The target was the nitrate ABC superfamily ATP binding cassette transporter, ABC protein, from Cutibacterium.

Its sequence, possibly a single domain of the protein: MLIQRANVTDIWFEDDEALVIVDDAIFRLSPLAVAIWDVLETPLEFDELGRELEALVGPPPDGTLTEALTSFVGTMTLNGILMKT

The starting nanobody, numbered sequentially along the chain: EVQLVESGGGVVQPGGSLRLSCAASGFTFSSYWMYWYRQAAGIERELIAAISPRGSSFYVDSVKGRFTISRDNSENTMYLQMNSLRAEDTGLYYCARADGSDGDIEILSPENVSWGQGTLVTVSS

Every structure and binding outcome here came from a computational prediction, and none was measured.

We begin with F58W in the binder's CDR2, a variant predicted to bind more tightly than the starting design. The phenylalanine had rested against the target's W12, F13 and E14. The tryptophan kept W12 and exchanged the others for L19, so its broader ring may have found a better hydrophobic fit on these strands. This design became the incumbent, the best so far and the base for further mutations.

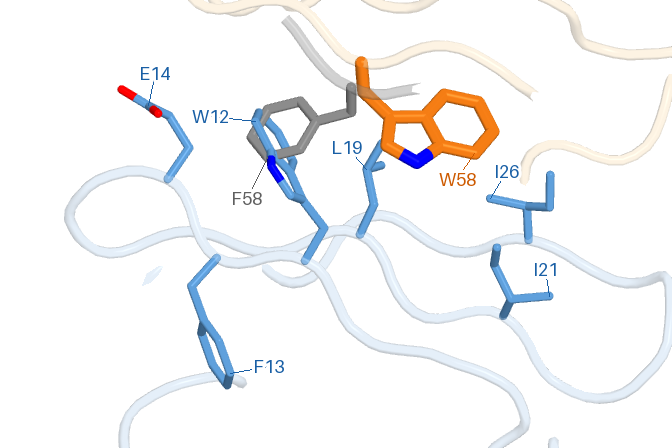
F58W with target W12, F13, E14, L19, I21 and I26, showing the old side chain in gray, the new in orange and the target's residues in blue. The close-ups each come from a single predicted structure, whose polar contacts are dashed; the description keeps to bonds found in a majority of the models.

As for G103E in CDR3, predicted binding was essentially unaffected. The glycine had only grazed the target's R28 and S30, and the glutamate only grazed R28. You might expect an acid near an arginine to form a salt bridge, but none appeared, and the incumbent stayed.

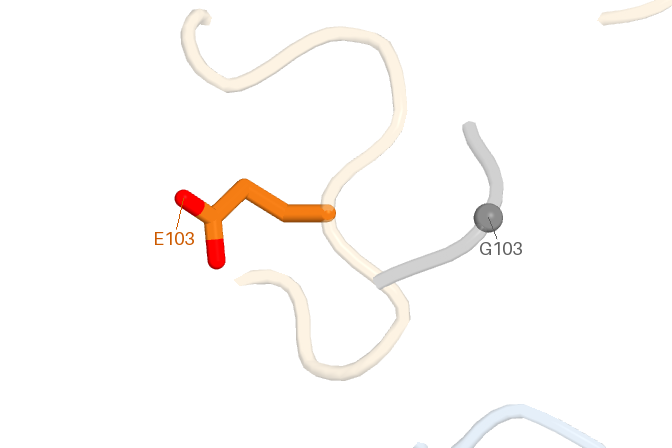
G103E, with the old binder laid onto the new pose and no target residue close enough to draw.

Carrying S56G in CDR2, the binder was about unchanged in modelled binding. The serine had leaned on the target's E14 and hydrogen-bonded to it. Glycine still bonded to E14 through the backbone, while the binder's W58 gained contact with target I21. That may have offset the lost side chain, but the mutation was not kept.

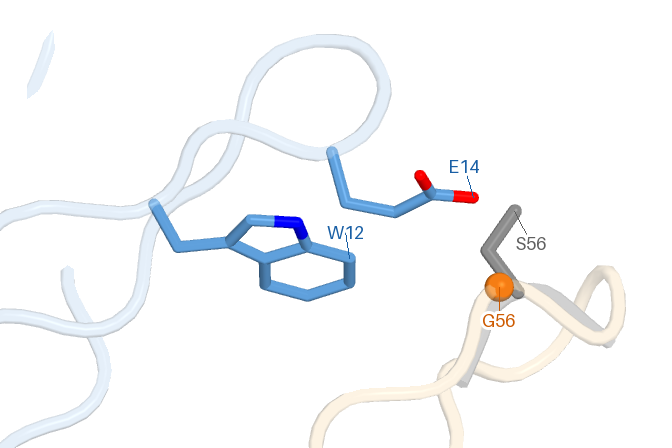
S56G beside target W12 and E14.

The I105V variant, in CDR3, was expected to bind about as well as the incumbent. The isoleucine sat in a largely hydrophobic patch formed by the target's F27, L29, T75 and M76. Valine, one carbon smaller and likewise branched close to the backbone, held all of these except M76. The patch apparently tolerated the trim, and I105 stayed.

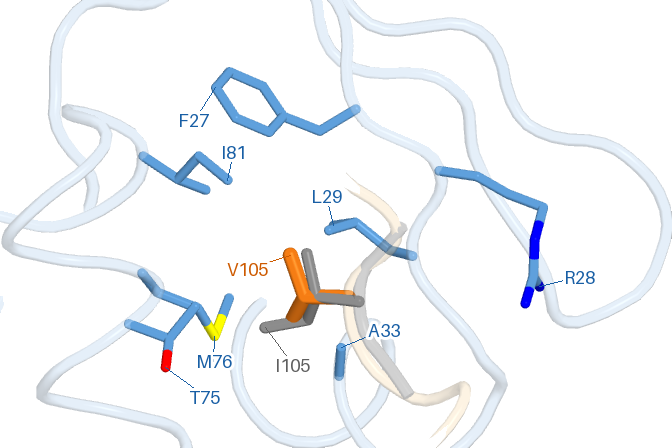
I105V among target F27, L29, A33, T75 and M76.

With I107F, further along CDR3, computed binding was much the same. Both side chains lay against the target's F27, so the aromatic ring found no new partner. Elsewhere, the binder's D102 gained packing and a hydrogen bond with target T75, and its D104 met target L32. These additions brought no clear benefit, and the incumbent stood.

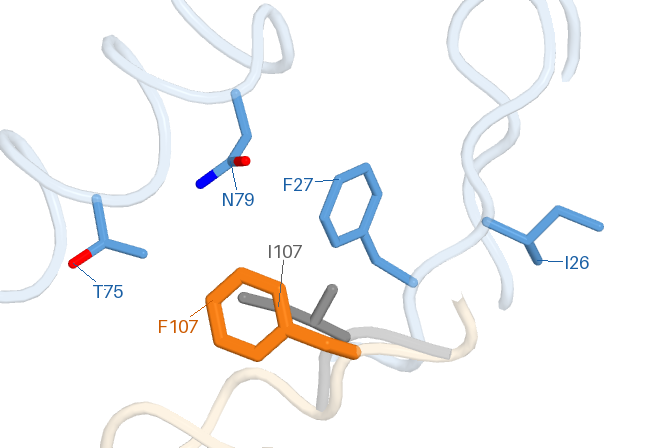
I107F with target I26, F27, T75 and N79.

Carrying D102W in CDR3, the binder was predicted to be impaired relative to the incumbent. The aspartate had just brushed the target's R28, whereas the tryptophan brushed F72 and T75 without settling against them. Perhaps a large ring left mostly unburied was a burden, though such faint contacts explain little. The mutation was dropped.

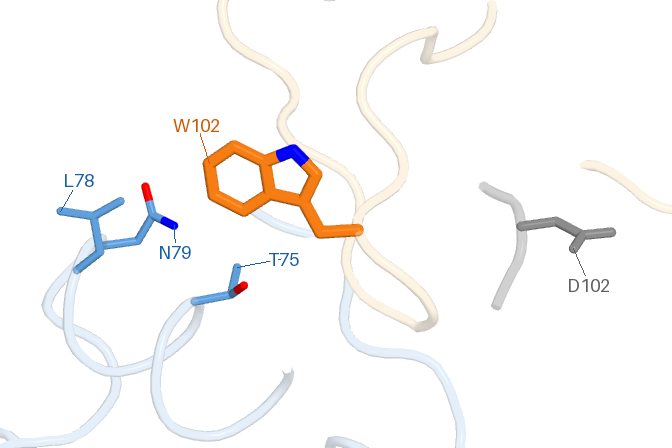
D102W near target T75, L78 and N79, with the old binder laid onto the new pose.

The A98P+G103P variant was expected to bind far less tightly than the incumbent, and it could not be placed reliably on the target. Beforehand, the binder's A98 had made no consistent contact, and G103 had only skimmed target R28 and S30. Proline restricts the backbone and removes its amide hydrogen, so either mutation might have distorted CDR3. Neither was kept.

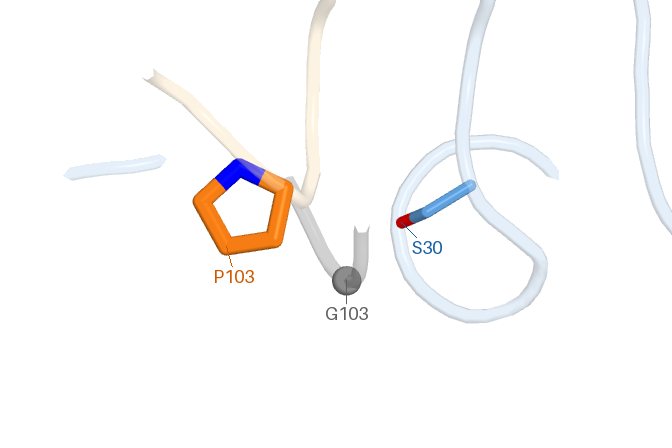
G103P beside target S30.

In the case of G103A+I105L, predicted binding suffered. The alanine remained at the fringe of the target's R28 and S30, as glycine had. The leucine kept target F27, L29 and T75 but traded M76 for I81. Its different branching may have fitted less well, or alanine may have shifted the loop. The design could not separate these possibilities, and it was set aside.

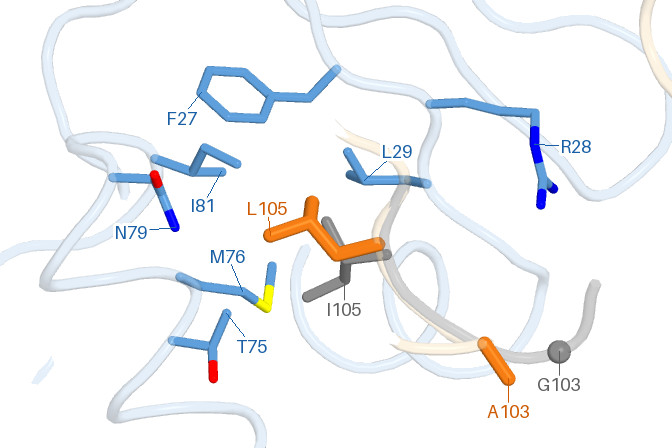
G103A+I105L with target F27, R28, L29, T75, M76 and I81.

With S56Y+L108K, the binder was severely impaired in modelled binding, and no dependable arrangement of the complex emerged. S56 had hydrogen-bonded to the target's E14, while L108, in CDR3, had paired backbones with target I26 and covered I26 and F27. A charged lysine would plausibly sit badly on that greasy surface, and tyrosine might crowd E14. Either could have been responsible, and both were discarded.

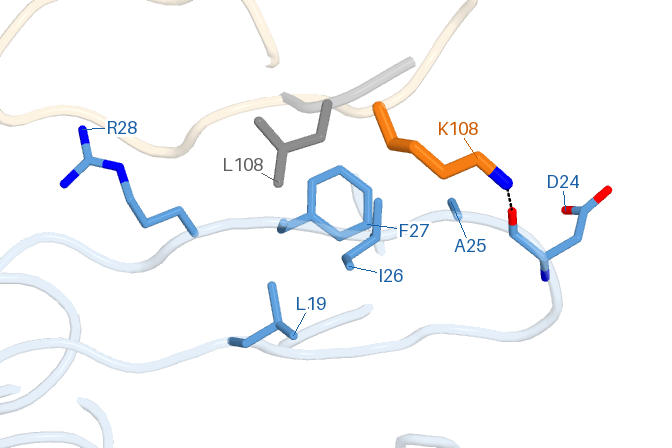
L108K with target L19, I26, F27 and R28.

The A50E+R54K variant, with both mutations in CDR2, was predicted to bind much less tightly than the incumbent. A50 had lain just within reach of the target's L19, and R54 had formed a salt bridge with target D15. Lysine preserves the positive charge, which makes a glutamate beside hydrophobic L19 a natural suspect. But the mutations came together and gave no trustworthy structure, so the cause stayed open and the incumbent remained.

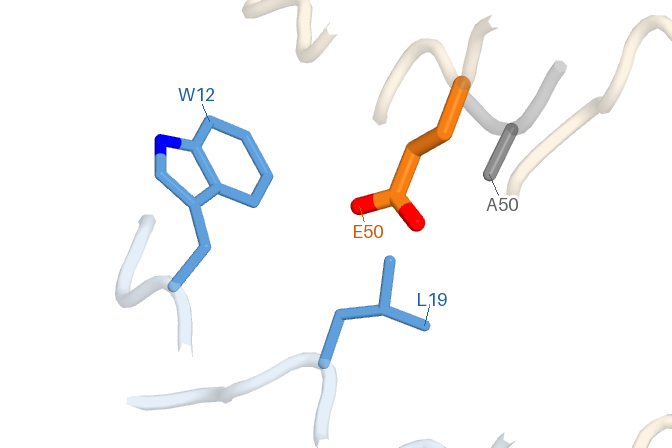
A50E near target W12 and L19.

Turning to Y35R+R54N, computed binding suffered badly, and the binder had no well-defined position on the target. Y35, in CDR1, had been in marginal contact with target R28, so an arginine there could have brought like charges together. Asparagine at 54 also lacked the charge for a salt bridge with target D15. One or both effects may have mattered, and the pair was dropped.

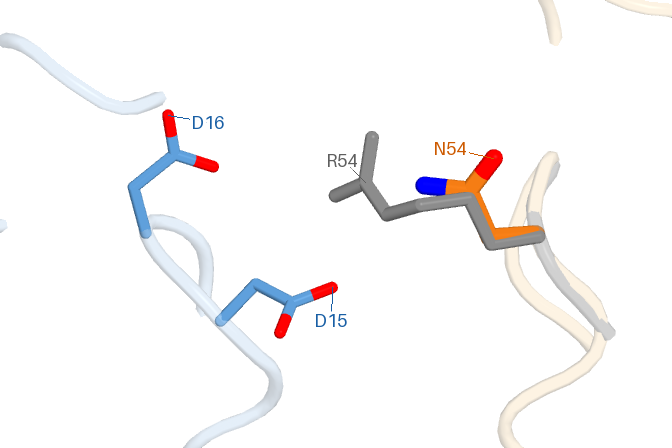
R54N near target D15 and D16, with the variant laid onto the earlier design's pose.

Carrying W58V, the binder was predicted to be greatly weakened relative to the incumbent. The tryptophan had covered the target's W12 and L19, and with valine the complex could not be modelled with confidence. Here a single mutation was responsible. Tryptophan had beaten phenylalanine and valine fell far behind, suggesting that this site needed a broad aromatic surface. W58 stayed.

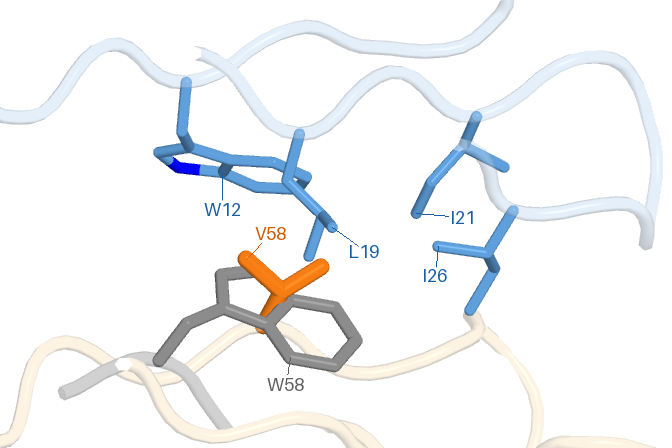
W58V with target W12, L19, I21 and I26.

The L108Y variant was expected to bind far more weakly than the incumbent, and it yielded no reliable bound structure. Leucine had combined a backbone hydrogen bond to the target's I26 with side-chain contact on I26 and F27. A longer, rigid ring with a polar tip may not have fitted where the chains ran so close. L108 was retained.

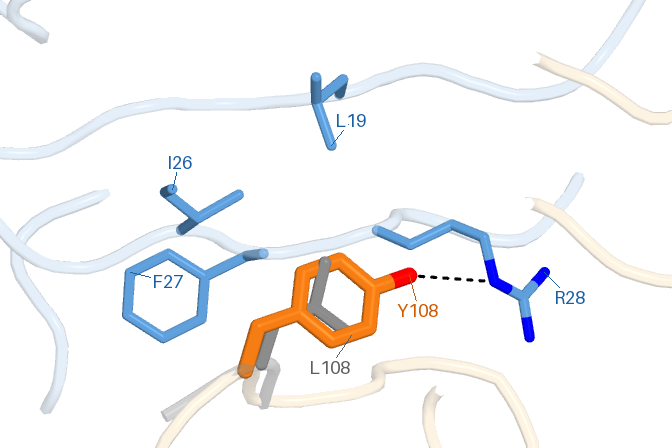
L108Y beside target L19, I26, F27 and R28.

With D102P+G103E, predicted binding improved greatly. Both CDR3 positions had been only at the edge of contact. Now P102 made a backbone hydrogen bond to the target's R28, and E103 made one to its S30. The binder's I105 also shifted, leaving target F27 and L29 and meeting F72.

Recall that G103E alone had changed little. Proline may have held the loop in a shape suited to these bonds, but it was never tried alone, so we cannot say whether it needed the glutamate. This design became the incumbent, carrying both mutations along with F58W.

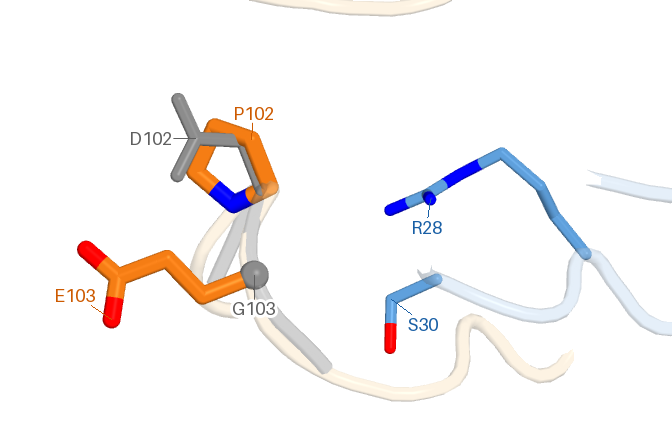
D102P+G103E with target R28 and S30.

Carrying I105V on this new background, the binder was about level with the incumbent in modelled binding. The isoleucine now lay against the target's A33, F72, T75 and M76. Valine kept F72 and T75, gave up A33 and M76, and picked up L29. Either side chain therefore seemed acceptable in both arrangements of the loop, and I105 remained.

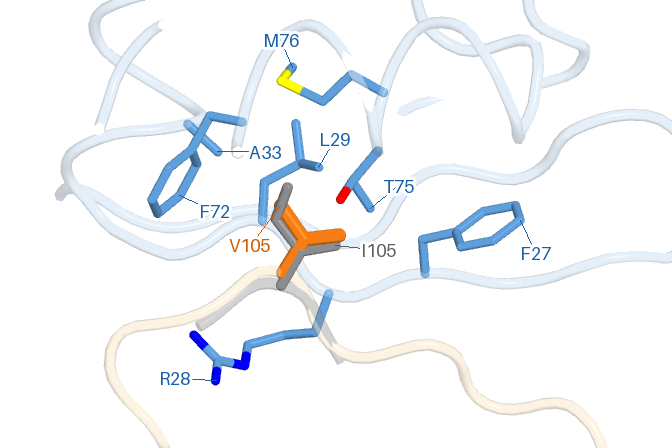
I105V among target L29, A33, F72, T75 and M76.

The A50Q variant was predicted to bind far less tightly than the incumbent. Alanine had scarcely reached the target's L19. Glutamine pressed against it, while the binder's W33, in CDR1, lost its own contact with L19. A polar side chain had seemingly displaced a better hydrophobic partner, a reading also consistent with the earlier design containing A50E. The alanine stayed.

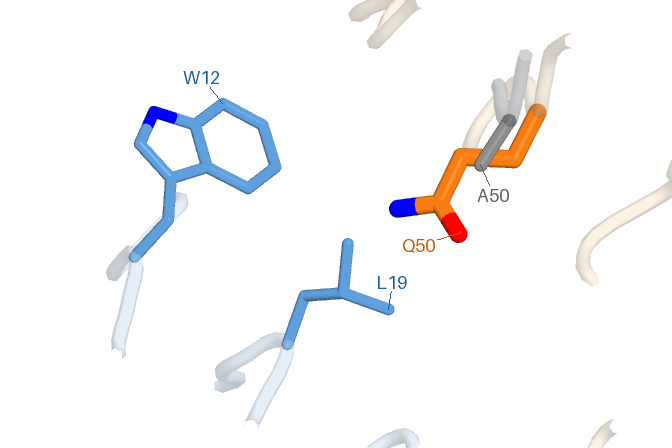
A50Q near target W12 and L19.

As for D104P, computed binding suffered heavily. The aspartate had made a backbone hydrogen bond to the target's R28. Proline instead bonded through the backbone to target S30 and rested on F72 and T75. Its neighbours rearranged too: the binder's E103 replaced its backbone bond to S30 with another kind of hydrogen bond and met F72, while I105 left target A33 and F72 for F27. With so much gained as well as lost, the contacts did not readily explain the fall, though an added proline may have disturbed a favorable loop shape. The mutation was not kept.

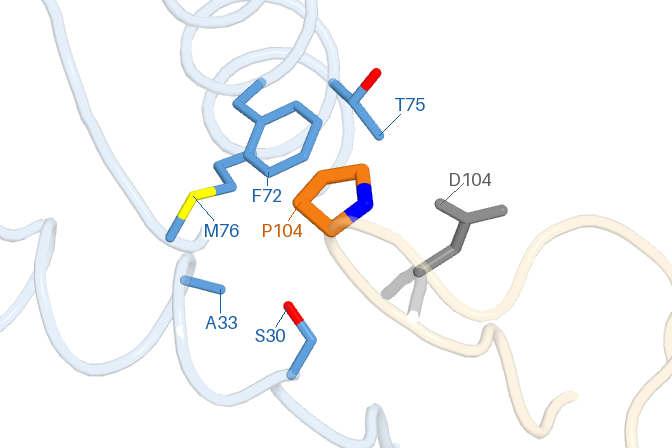
D104P with target S30, A33, F72, T75 and M76.

The best design overall was therefore F58W+D102P+G103E, which had a confidently modelled interface and was predicted to bind far better than the starting nanobody.

Its sequence: EVQLVESGGGVVQPGGSLRLSCAASGFTFSSYWMYWYRQAAGIERELIAAISPRGSSWYVDSVKGRFTISRDNSENTMYLQMNSLRAEDTGLYYCARADGSPEDIEILSPENVSWGQGTLVTVSS

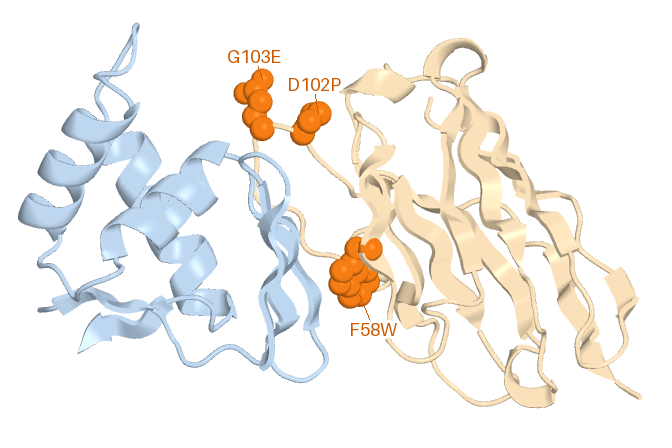
The whole final complex, with the target in pale blue, the binder in pale orange and the side chains of F58W+D102P+G103E as orange spheres.

So what did this target want from a binder? The predictions favored a CDR3 held by backbone hydrogen bonds along the target's I26 to S30. The binder's P102 and E103, taken together, joined D104 in that bonding. E106 paired backbones with target R28 and added a salt bridge, though it was never varied. Hydrophobic side chains flanked it: isoleucine or valine at 105 against the target's helical surface, isoleucine or phenylalanine at 107 on F27, and leucine at 108 on I26 and F27, with framework L47 also meeting I26.

Over the target's W12 and L19, the predictions favored a large aromatic at binder position 58, with tryptophan the best tried, and a small alanine at 50 that left room for W33. Serine or glycine at 56 served to bond with target E14. They argued against shrinking 58 to valine, or placing glutamine at 50, tryptophan at 102, proline at 104 or tyrosine at 108. New charges beside the hydrophobic patches and prolines at 98 and 103 also looked risky, although that evidence came only from paired mutations.